# Single substitutions in a nanobody against a cupin type-2 domain-containing protein

Target, a cupin type-2 domain-containing protein: MYQLNRYNEMKITEVAQLESVKNPHNVDVRKVFEAPDTSAVVITLKPGESLKKHVTPVAVFFYVLEGTGVVETGEERQSVGRDSVVESPAMIAHTWKNESNAVVRILVVKILTTGKGKDTRLR

Starting nanobody, numbered sequentially along the chain: EVQLVESGGGVVQPGGSLRLSCAASGFTVSDYRMSWVRQAPGKGPEWVSSITAKSSYTYYADSVKGRFTISRDNSKNTLYLQMNSLRPEDTALYYCAREDGSGLGAIDKSSQGTLVTVSS

In silico complex, binder last:
């Protein structure tokens, strides 16, 4: 939704200039976008690093920015390289592993689905 | 030690109301996105509602929108789910969950669950 004046201004964020946030996976995670219904982070996995297996309450998708990572979702396991998108359903356990000799960078996007209850301020 | 302890479940007739509580210890509830999740007998877990850290934006699954309200009381460090106009398909084990602070959306702590039974 656009507002003509100040909401038409572009905002540019260089991910390399952000600080990693402390997290239970002990990997580099940087918050790159936050809005009421959408958030995004960039994960960097060094060779041998992995996320802990986890569940998200809402669906997410991943975009592999760099390298080739291994994604495990439920019973499925796949190597996924640069410029690929992986969709991960809500409430299904998943993880990413870097089994390669290079860094893997992944954009994670969480889409917070429609949630208007009784007359919330979110709409 | 991080703990989430829920209460308020029980048996109620269709059209009735219940209020679930989830008391948090070992962390400040308003610093985390918190969710309610339910699991009906024989089914997988289903997201119900979330409330964001600090700004208190709220989100609901379509199946409960207009009937359920998530909230928190920071003075009591407690999350709530007000459930109105209950239906038999709302019968489930309800538990609260905290998302980790990394922005990945991962559930890193959940309560044991409280049973809600909606029956005529």
């Amino acid at each position: 939704m656009y507002q003509l004046n100040r909401y038409n201004e572009m905002k540019i964020t260089e991910v390399a200039q952000l600080e990693s946030v402390k997290n239970p996976h002990n990997v580099d995670v940087r918050k790159v976008f936050e809005a009421p219904d959408t958030s995004a982070v960039v994960i960097t996995l060094k060779p041998g690093e992995s996320l802990k297996k986890h569940v998200t309450p809402v669906a997410v998708f991943f975009y592999v920015l760099e390298g080739t990572g291994v994604v495990e979702t439920g019973e499925e396991r796949q190597s996924v390289g640069r410029d690929s998108v992986v969709e991960s359903p809500a409430m299904i356990a998943h993880t990413w592993k870097n089994e390669s000799n290079a860094v893997v960078r992944i954009l994670v996007v969480k889409i917070l689905t429609t949630g208007k209850g009784k007359d919330t301020r979110l709409r | 030690e991080v703990q989430l302890v829920e209460s308020g479940g029980g048996v109620v007739q269709p059209g009735g109301s219940l209020r679930l509580s989830c008391a948090a210890s070992g962390f400040t509830v308003s610093d985390y996105r918190m969710s309610w999740v339910r699991q009906a007998p024989g089914k997988g877990p289903e997201w119900v509602s979330s409330i964001t850290a600090k700004s208190s934006y709220t989100y609901y699954a379509d199946s409960v929108k207009g009937r359920f309200t998530i909230s928190r009381d920071n003075s009591k460090n407690t999350l709530y789910l007000q459930m109105n106009s209950l239906r038999p398909e709302d019968t489930a084990l309800y538990y609260c969950a905290r998302e980790d602070g990394s922005g990945l959306g991962a559930i890193d702590k959940s309560s044991q669950g409280t049973l809600v039974t909606v029956s005529s």

All structures and binding outcomes were predicted by computer, and none was measured.

1. Where Y57I was made, the binder's predicted affinity was essentially preserved. Binder Y57 had rested against target P36, whereas the isoleucine found no lasting partner. Elsewhere, binder Y59 lost contact with target D37, and binder L104 reached target L51. The ring at position 57 therefore appeared dispensable, although isoleucine offered no advantage. The starting design remained the reference, the best design so far and the basis for the next variant.

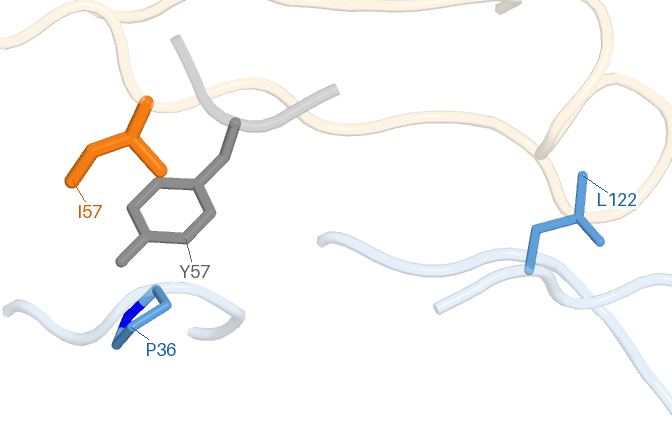
Y57I beside target P36 and L122, with the old side chain in gray, the new one in orange and target residues in blue. Here and below, any dashes link polar atoms that lie close in one sampled model; a bond that most other predictions lack is treated as absent in the text.

2. Carrying S102Y, the nanobody was predicted to be a much stronger binder than the reference. The serine had touched only target N23. The tyrosine lay along the target loop of N23, P24 and H25 and formed a hydrogen bond to H25. Binder T52 also met target P36, while binder Y59 lost its hydrogen bond to the P36 backbone and binder D100 lost contact with target P24. Aromatic rings fit well against proline and histidine, and the broader coverage of this loop probably outweighed the losses. S102Y was carried forward.

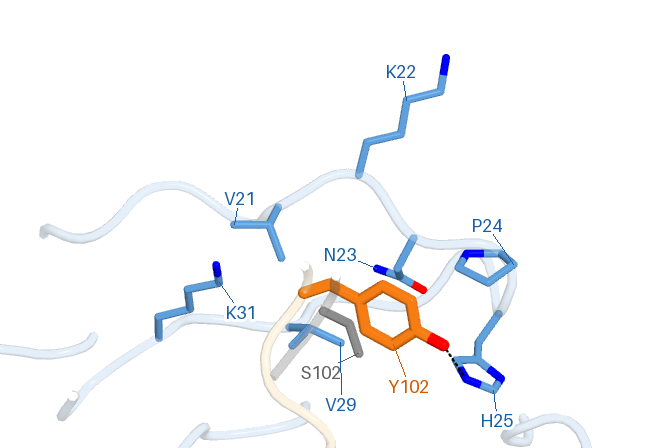
S102Y with target residues V21 to H25, V29 and K31.

3. G105L was expected to weaken binding severely. Binder G105 had only grazed target V55, T56, P57 and K110, and the leucine pressed against target S39 and K110. Binder Y59 gained a hydrogen bond to the backbone of target D37, and binder L104 met target V29, but binder Y102 lost both its packing and its hydrogen bond with target H25. Glycine's small size or backbone flexibility may have been needed to seat this binder loop. The substitution was dropped.

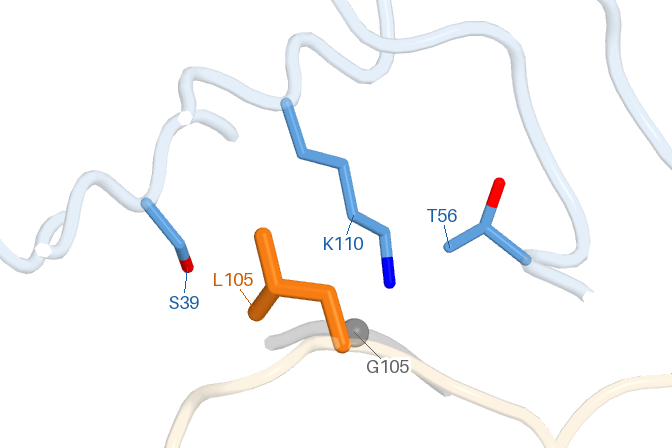
G105L with target S39, T56 and K110.

4. For the Y57N variant, binding was expected to be stronger than the reference's. The tyrosine had lain against target P36, which the asparagine only brushed, and no new contact accounted for the gain. A small polar residue may have suited this lightly engaged position better than a ring or the hydrophobic isoleucine, although isoleucine was tested before S102Y was present. The reference became Y57N/S102Y.

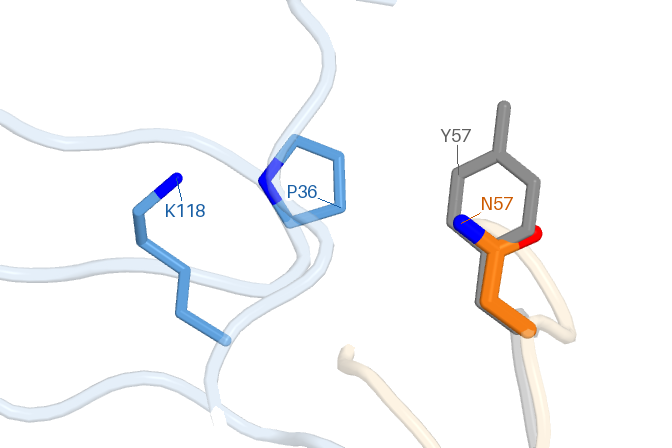
Y57N with target P36 and K118.

5. Taken alone, A106T gave a variant predicted to bind less tightly than the reference. Alanine and threonine both sat against target H54, so the contacts did not explain the decline. A branched side chain with a hydroxyl may have been harder to accommodate there than a methyl group. Binder A106 was kept.

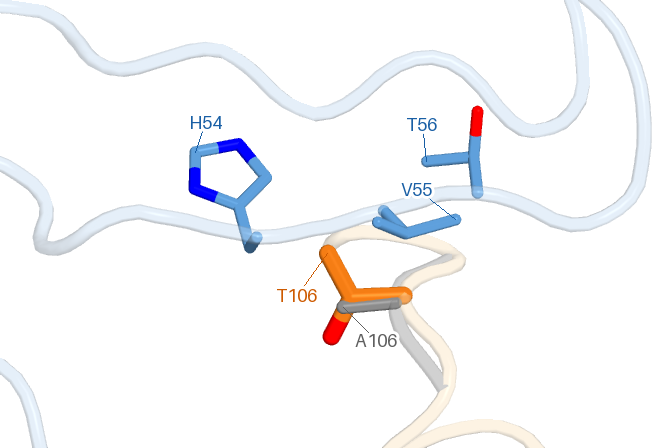
A106T with target H54, V55 and T56.

6. Where Y102Q was made, the computed affinity fell sharply. Binder Y102 had covered target N23, P24 and H25 and hydrogen-bonded to H25, whereas glutamine made only glancing contact with target V21, K22, N23 and K31. Length and hydrogen-bonding capacity apparently could not replace the flat, rigid face of the ring. The reference was unchanged.

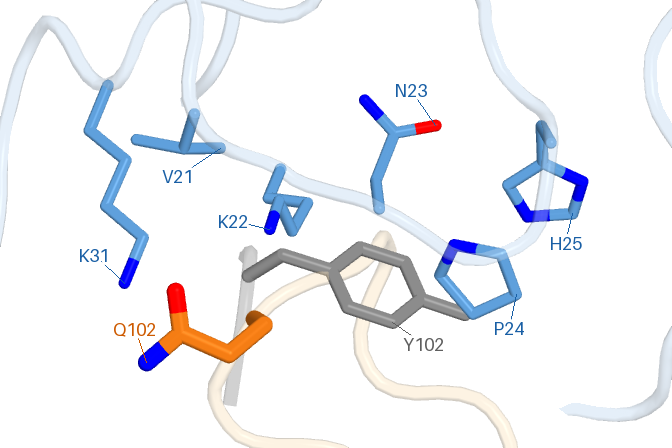
Y102Q with target residues V21 to H25 and K31.

7. Carrying S35I, the nanobody was modelled as a weaker binder than the reference. This binder position contacted target P57 both before and after the substitution, leaving no clear cause in the contacts. Although a hydrophobic residue can suit a proline neighbour, the bulkier isoleucine reached no additional partner and may have crowded its surroundings. The serine was retained.

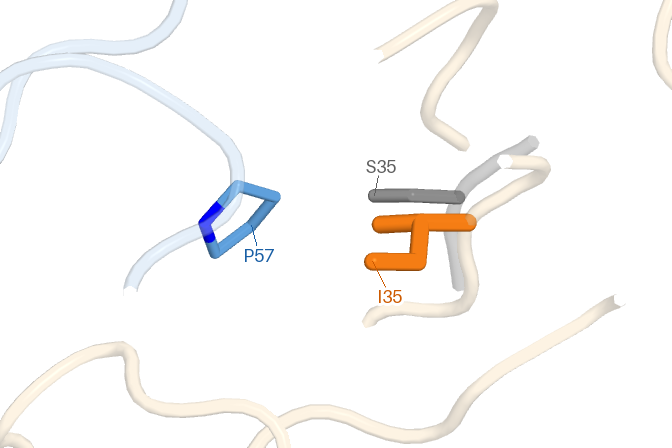
S35I beside target P57.

8. Y102T was expected to weaken binding greatly. The threonine kept contact with target N23 but gave up the tyrosine's packing against target P24 and H25, along with the hydrogen bond to H25. Binder L104 gained contact with target V29, which did not compensate. Like the original serine, threonine offered a hydroxyl on a side chain that seemed too short to span the target loop. Binder Y102 stayed.

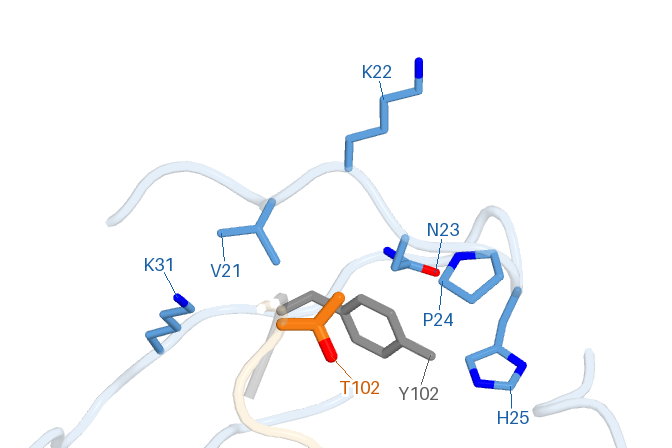
Y102T beside the target's V21 to H25 loop and K31.

9. For the L104Y variant, predicted binding was far weaker than the reference's. Binder L104 had leaned on target I43. The tyrosine kept that contact, extended to target L51, H54, F62 and V108, and formed hydrogen bonds to target H54 and H94. The added contacts did not explain the result. One possibility was that fitting a larger, polar-tipped ring into this largely hydrophobic site cost more in strain or lost hydration than it returned. The leucine was kept.

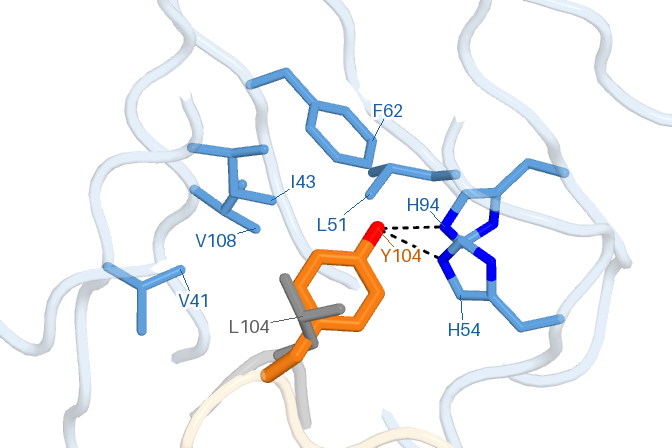
L104Y among target V41, I43, L51, H54, F62, H94 and V108.

10. Taken alone, G105L, now added to Y57N/S102Y, gave a variant predicted to bind much less tightly than the reference. Glycine's faint contacts with target V55, T56, P57 and K110 gave way to leucine packing against K110, and binder L104 again reached target V29. This time binder Y102 lost no contact, so separation from target H25 could not account for both G105L results. A need for glycine's compactness or flexibility remained the likelier reading, and glycine was retained.

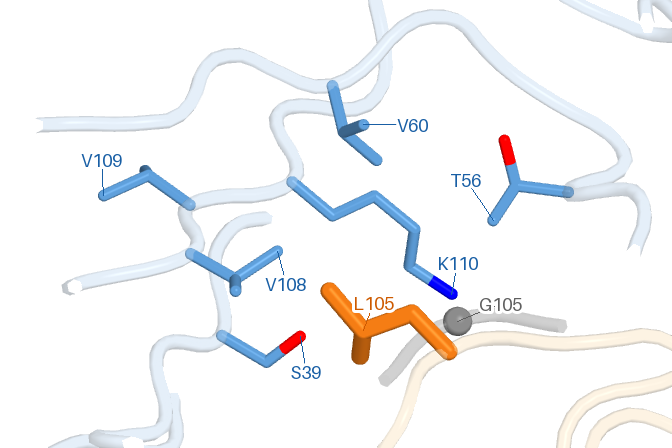
G105L with target S39, T56, V60 and V108 to K110.

11. Where R33T was made, the binder's predicted affinity climbed. Binder R33 had hydrogen-bonded to the backbone of target P36 and lain against target L112, but it also held a positive charge close to target K110. The neutral threonine only skimmed K110 and L112. Relief of charge repulsion plausibly outweighed the favorable contacts given up. The reference became R33T/Y57N/S102Y.

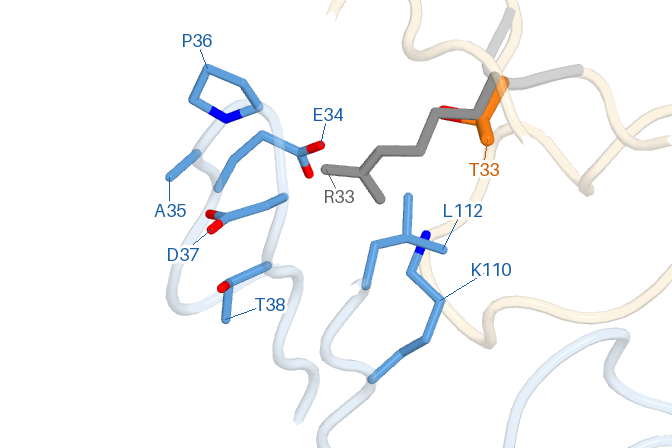
R33T with target residues E34 to T38, K110 and L112.

12. Carrying Y59D, the nanobody was predicted to be a weaker binder than the reference. The tyrosine had spanned target D37, L112 and T113. The aspartate kept L112 and T113 and added hydrogen bonds to the backbone and side chain of T113, but it lost D37, and binder T52 parted from target P36. Losing the ring's surface, and perhaps bringing a negative charge near target D37, seemed to cost more than the hydrogen bonds supplied. Y59D was not carried forward.

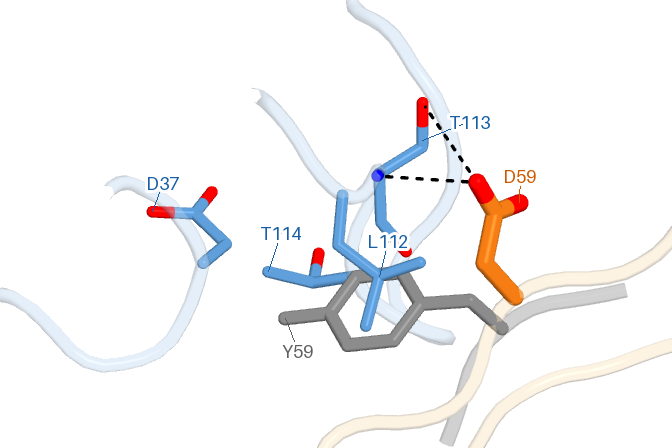
Y59D with target D37, L112, T113 and T114.

13. Y102S, a return to the starting residue, was expected to weaken binding substantially. Contact with target N23, P24 and H25 shrank to N23 alone. Binder S50 also lost target L112, and binder T52 and S55 lost target P36. New contacts from binder E99, D100 and L104 to target P57, P24 and V41, respectively, did not make up the difference. In this reference the tyrosine had no hydrogen bond to H25, which suggested that its value lay mainly in ring packing. It was retained.

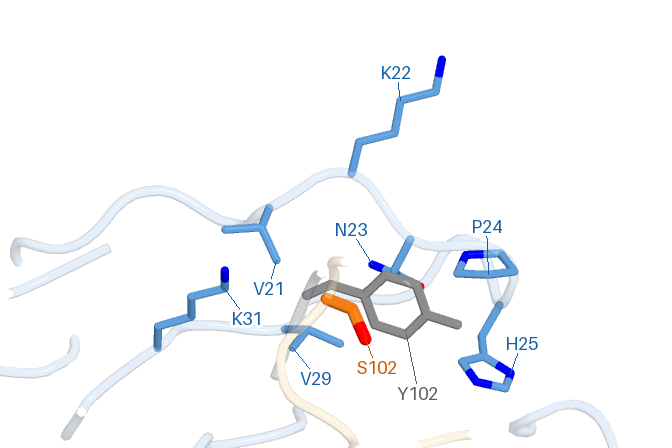
Y102S with target residues V21 to H25, V29 and K31.

14. For the Y102T variant, now made with R33T present, binding was again expected to be far weaker than the reference's. The threonine touched target N23 but no longer reached P24 or H25. Binder L104 exchanged target H25 for V41, and binder E99 lost its packing against target K110. These secondary changes differed from those of variant 8, pointing to the missing ring as the shared cause. The reference stood.

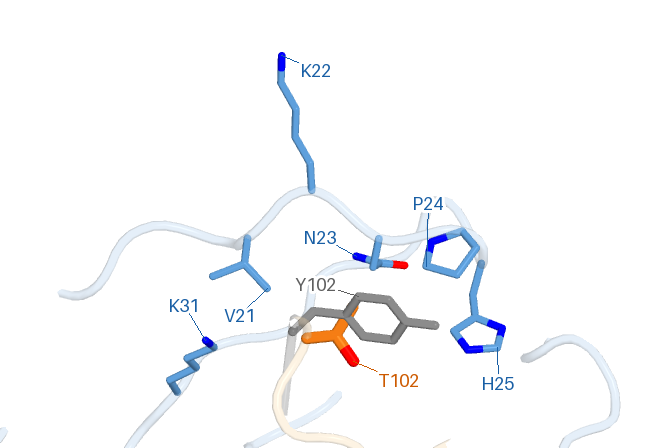
Y102T with target V21, K22, N23, P24, H25 and K31.

15. Taken alone, T52L gave a variant computed to bind less tightly than the reference. The leucine preserved the threonine's contact with target P36 and added target L112. However, binder S50 lost L112, binder S55 lost P36, and binder L104 lost target H25. The larger side chain may have gained its contact by displacing its neighbours. Binder T52 was kept.

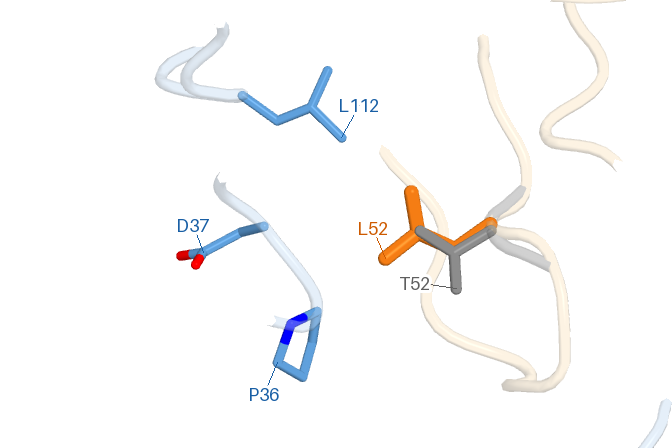
T52L with target P36, D37 and L112.

The best design overall was R33T/Y57N/S102Y. It was predicted to bind far more strongly than the starting nanobody, and its interface was modelled with confidence.

Final sequence: EVQLVESGGGVVQPGGSLRLSCAASGFTVSDYTMSWVRQAPGKGPEWVSSITAKSSNTYYADSVKGRFTISRDNSKNTLYLQMNSLRPEDTALYYCAREDGYGLGAIDKSSQGTLVTVSS

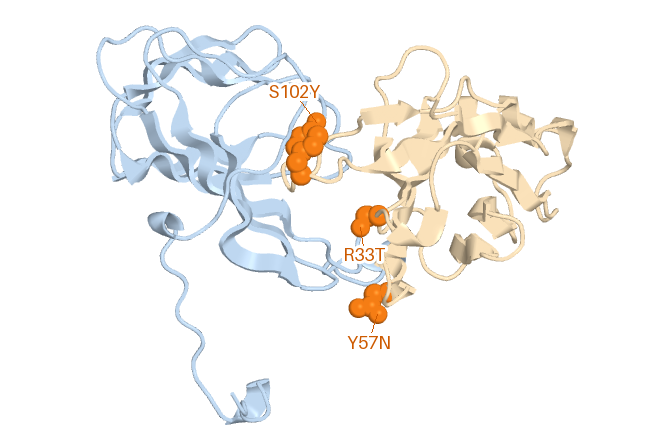
The whole final complex, with the target in pale blue, the binder in pale orange and the R33T/Y57N/S102Y side chains as orange spheres.

The predictions favored a binder anchored by its loop at positions 99 to 107, where the largest effects arose. Position 102 favored tyrosine, apparently for the ring it laid across target N23, P24 and H25. Position 104 favored leucine against target H25 and I43, followed by glycine at 105 and a small alanine at 106 beside target H54. In the same loop, binder E99 formed a salt bridge with target K110, and the backbones of binder G101 and I107 hydrogen-bonded to target K31 and V55, respectively. Those three positions were not varied, nor were binder V37, P45 and W47, which together covered target P57, V58 and M91, so their side-chain preferences remained untested.

Outside that loop, the predictions favored a small neutral residue at binder position 33 near target K110, a small polar one at 57, compact side chains at 35 and 52, and an aromatic ring at 59 against target D37, L112 and T113. They disfavored positive charge beside target K110, aspartate at binder position 59, short or flexible polar residues at 102, and added bulk at 35, 52, 104, 105 or 106, even where that bulk made new contacts.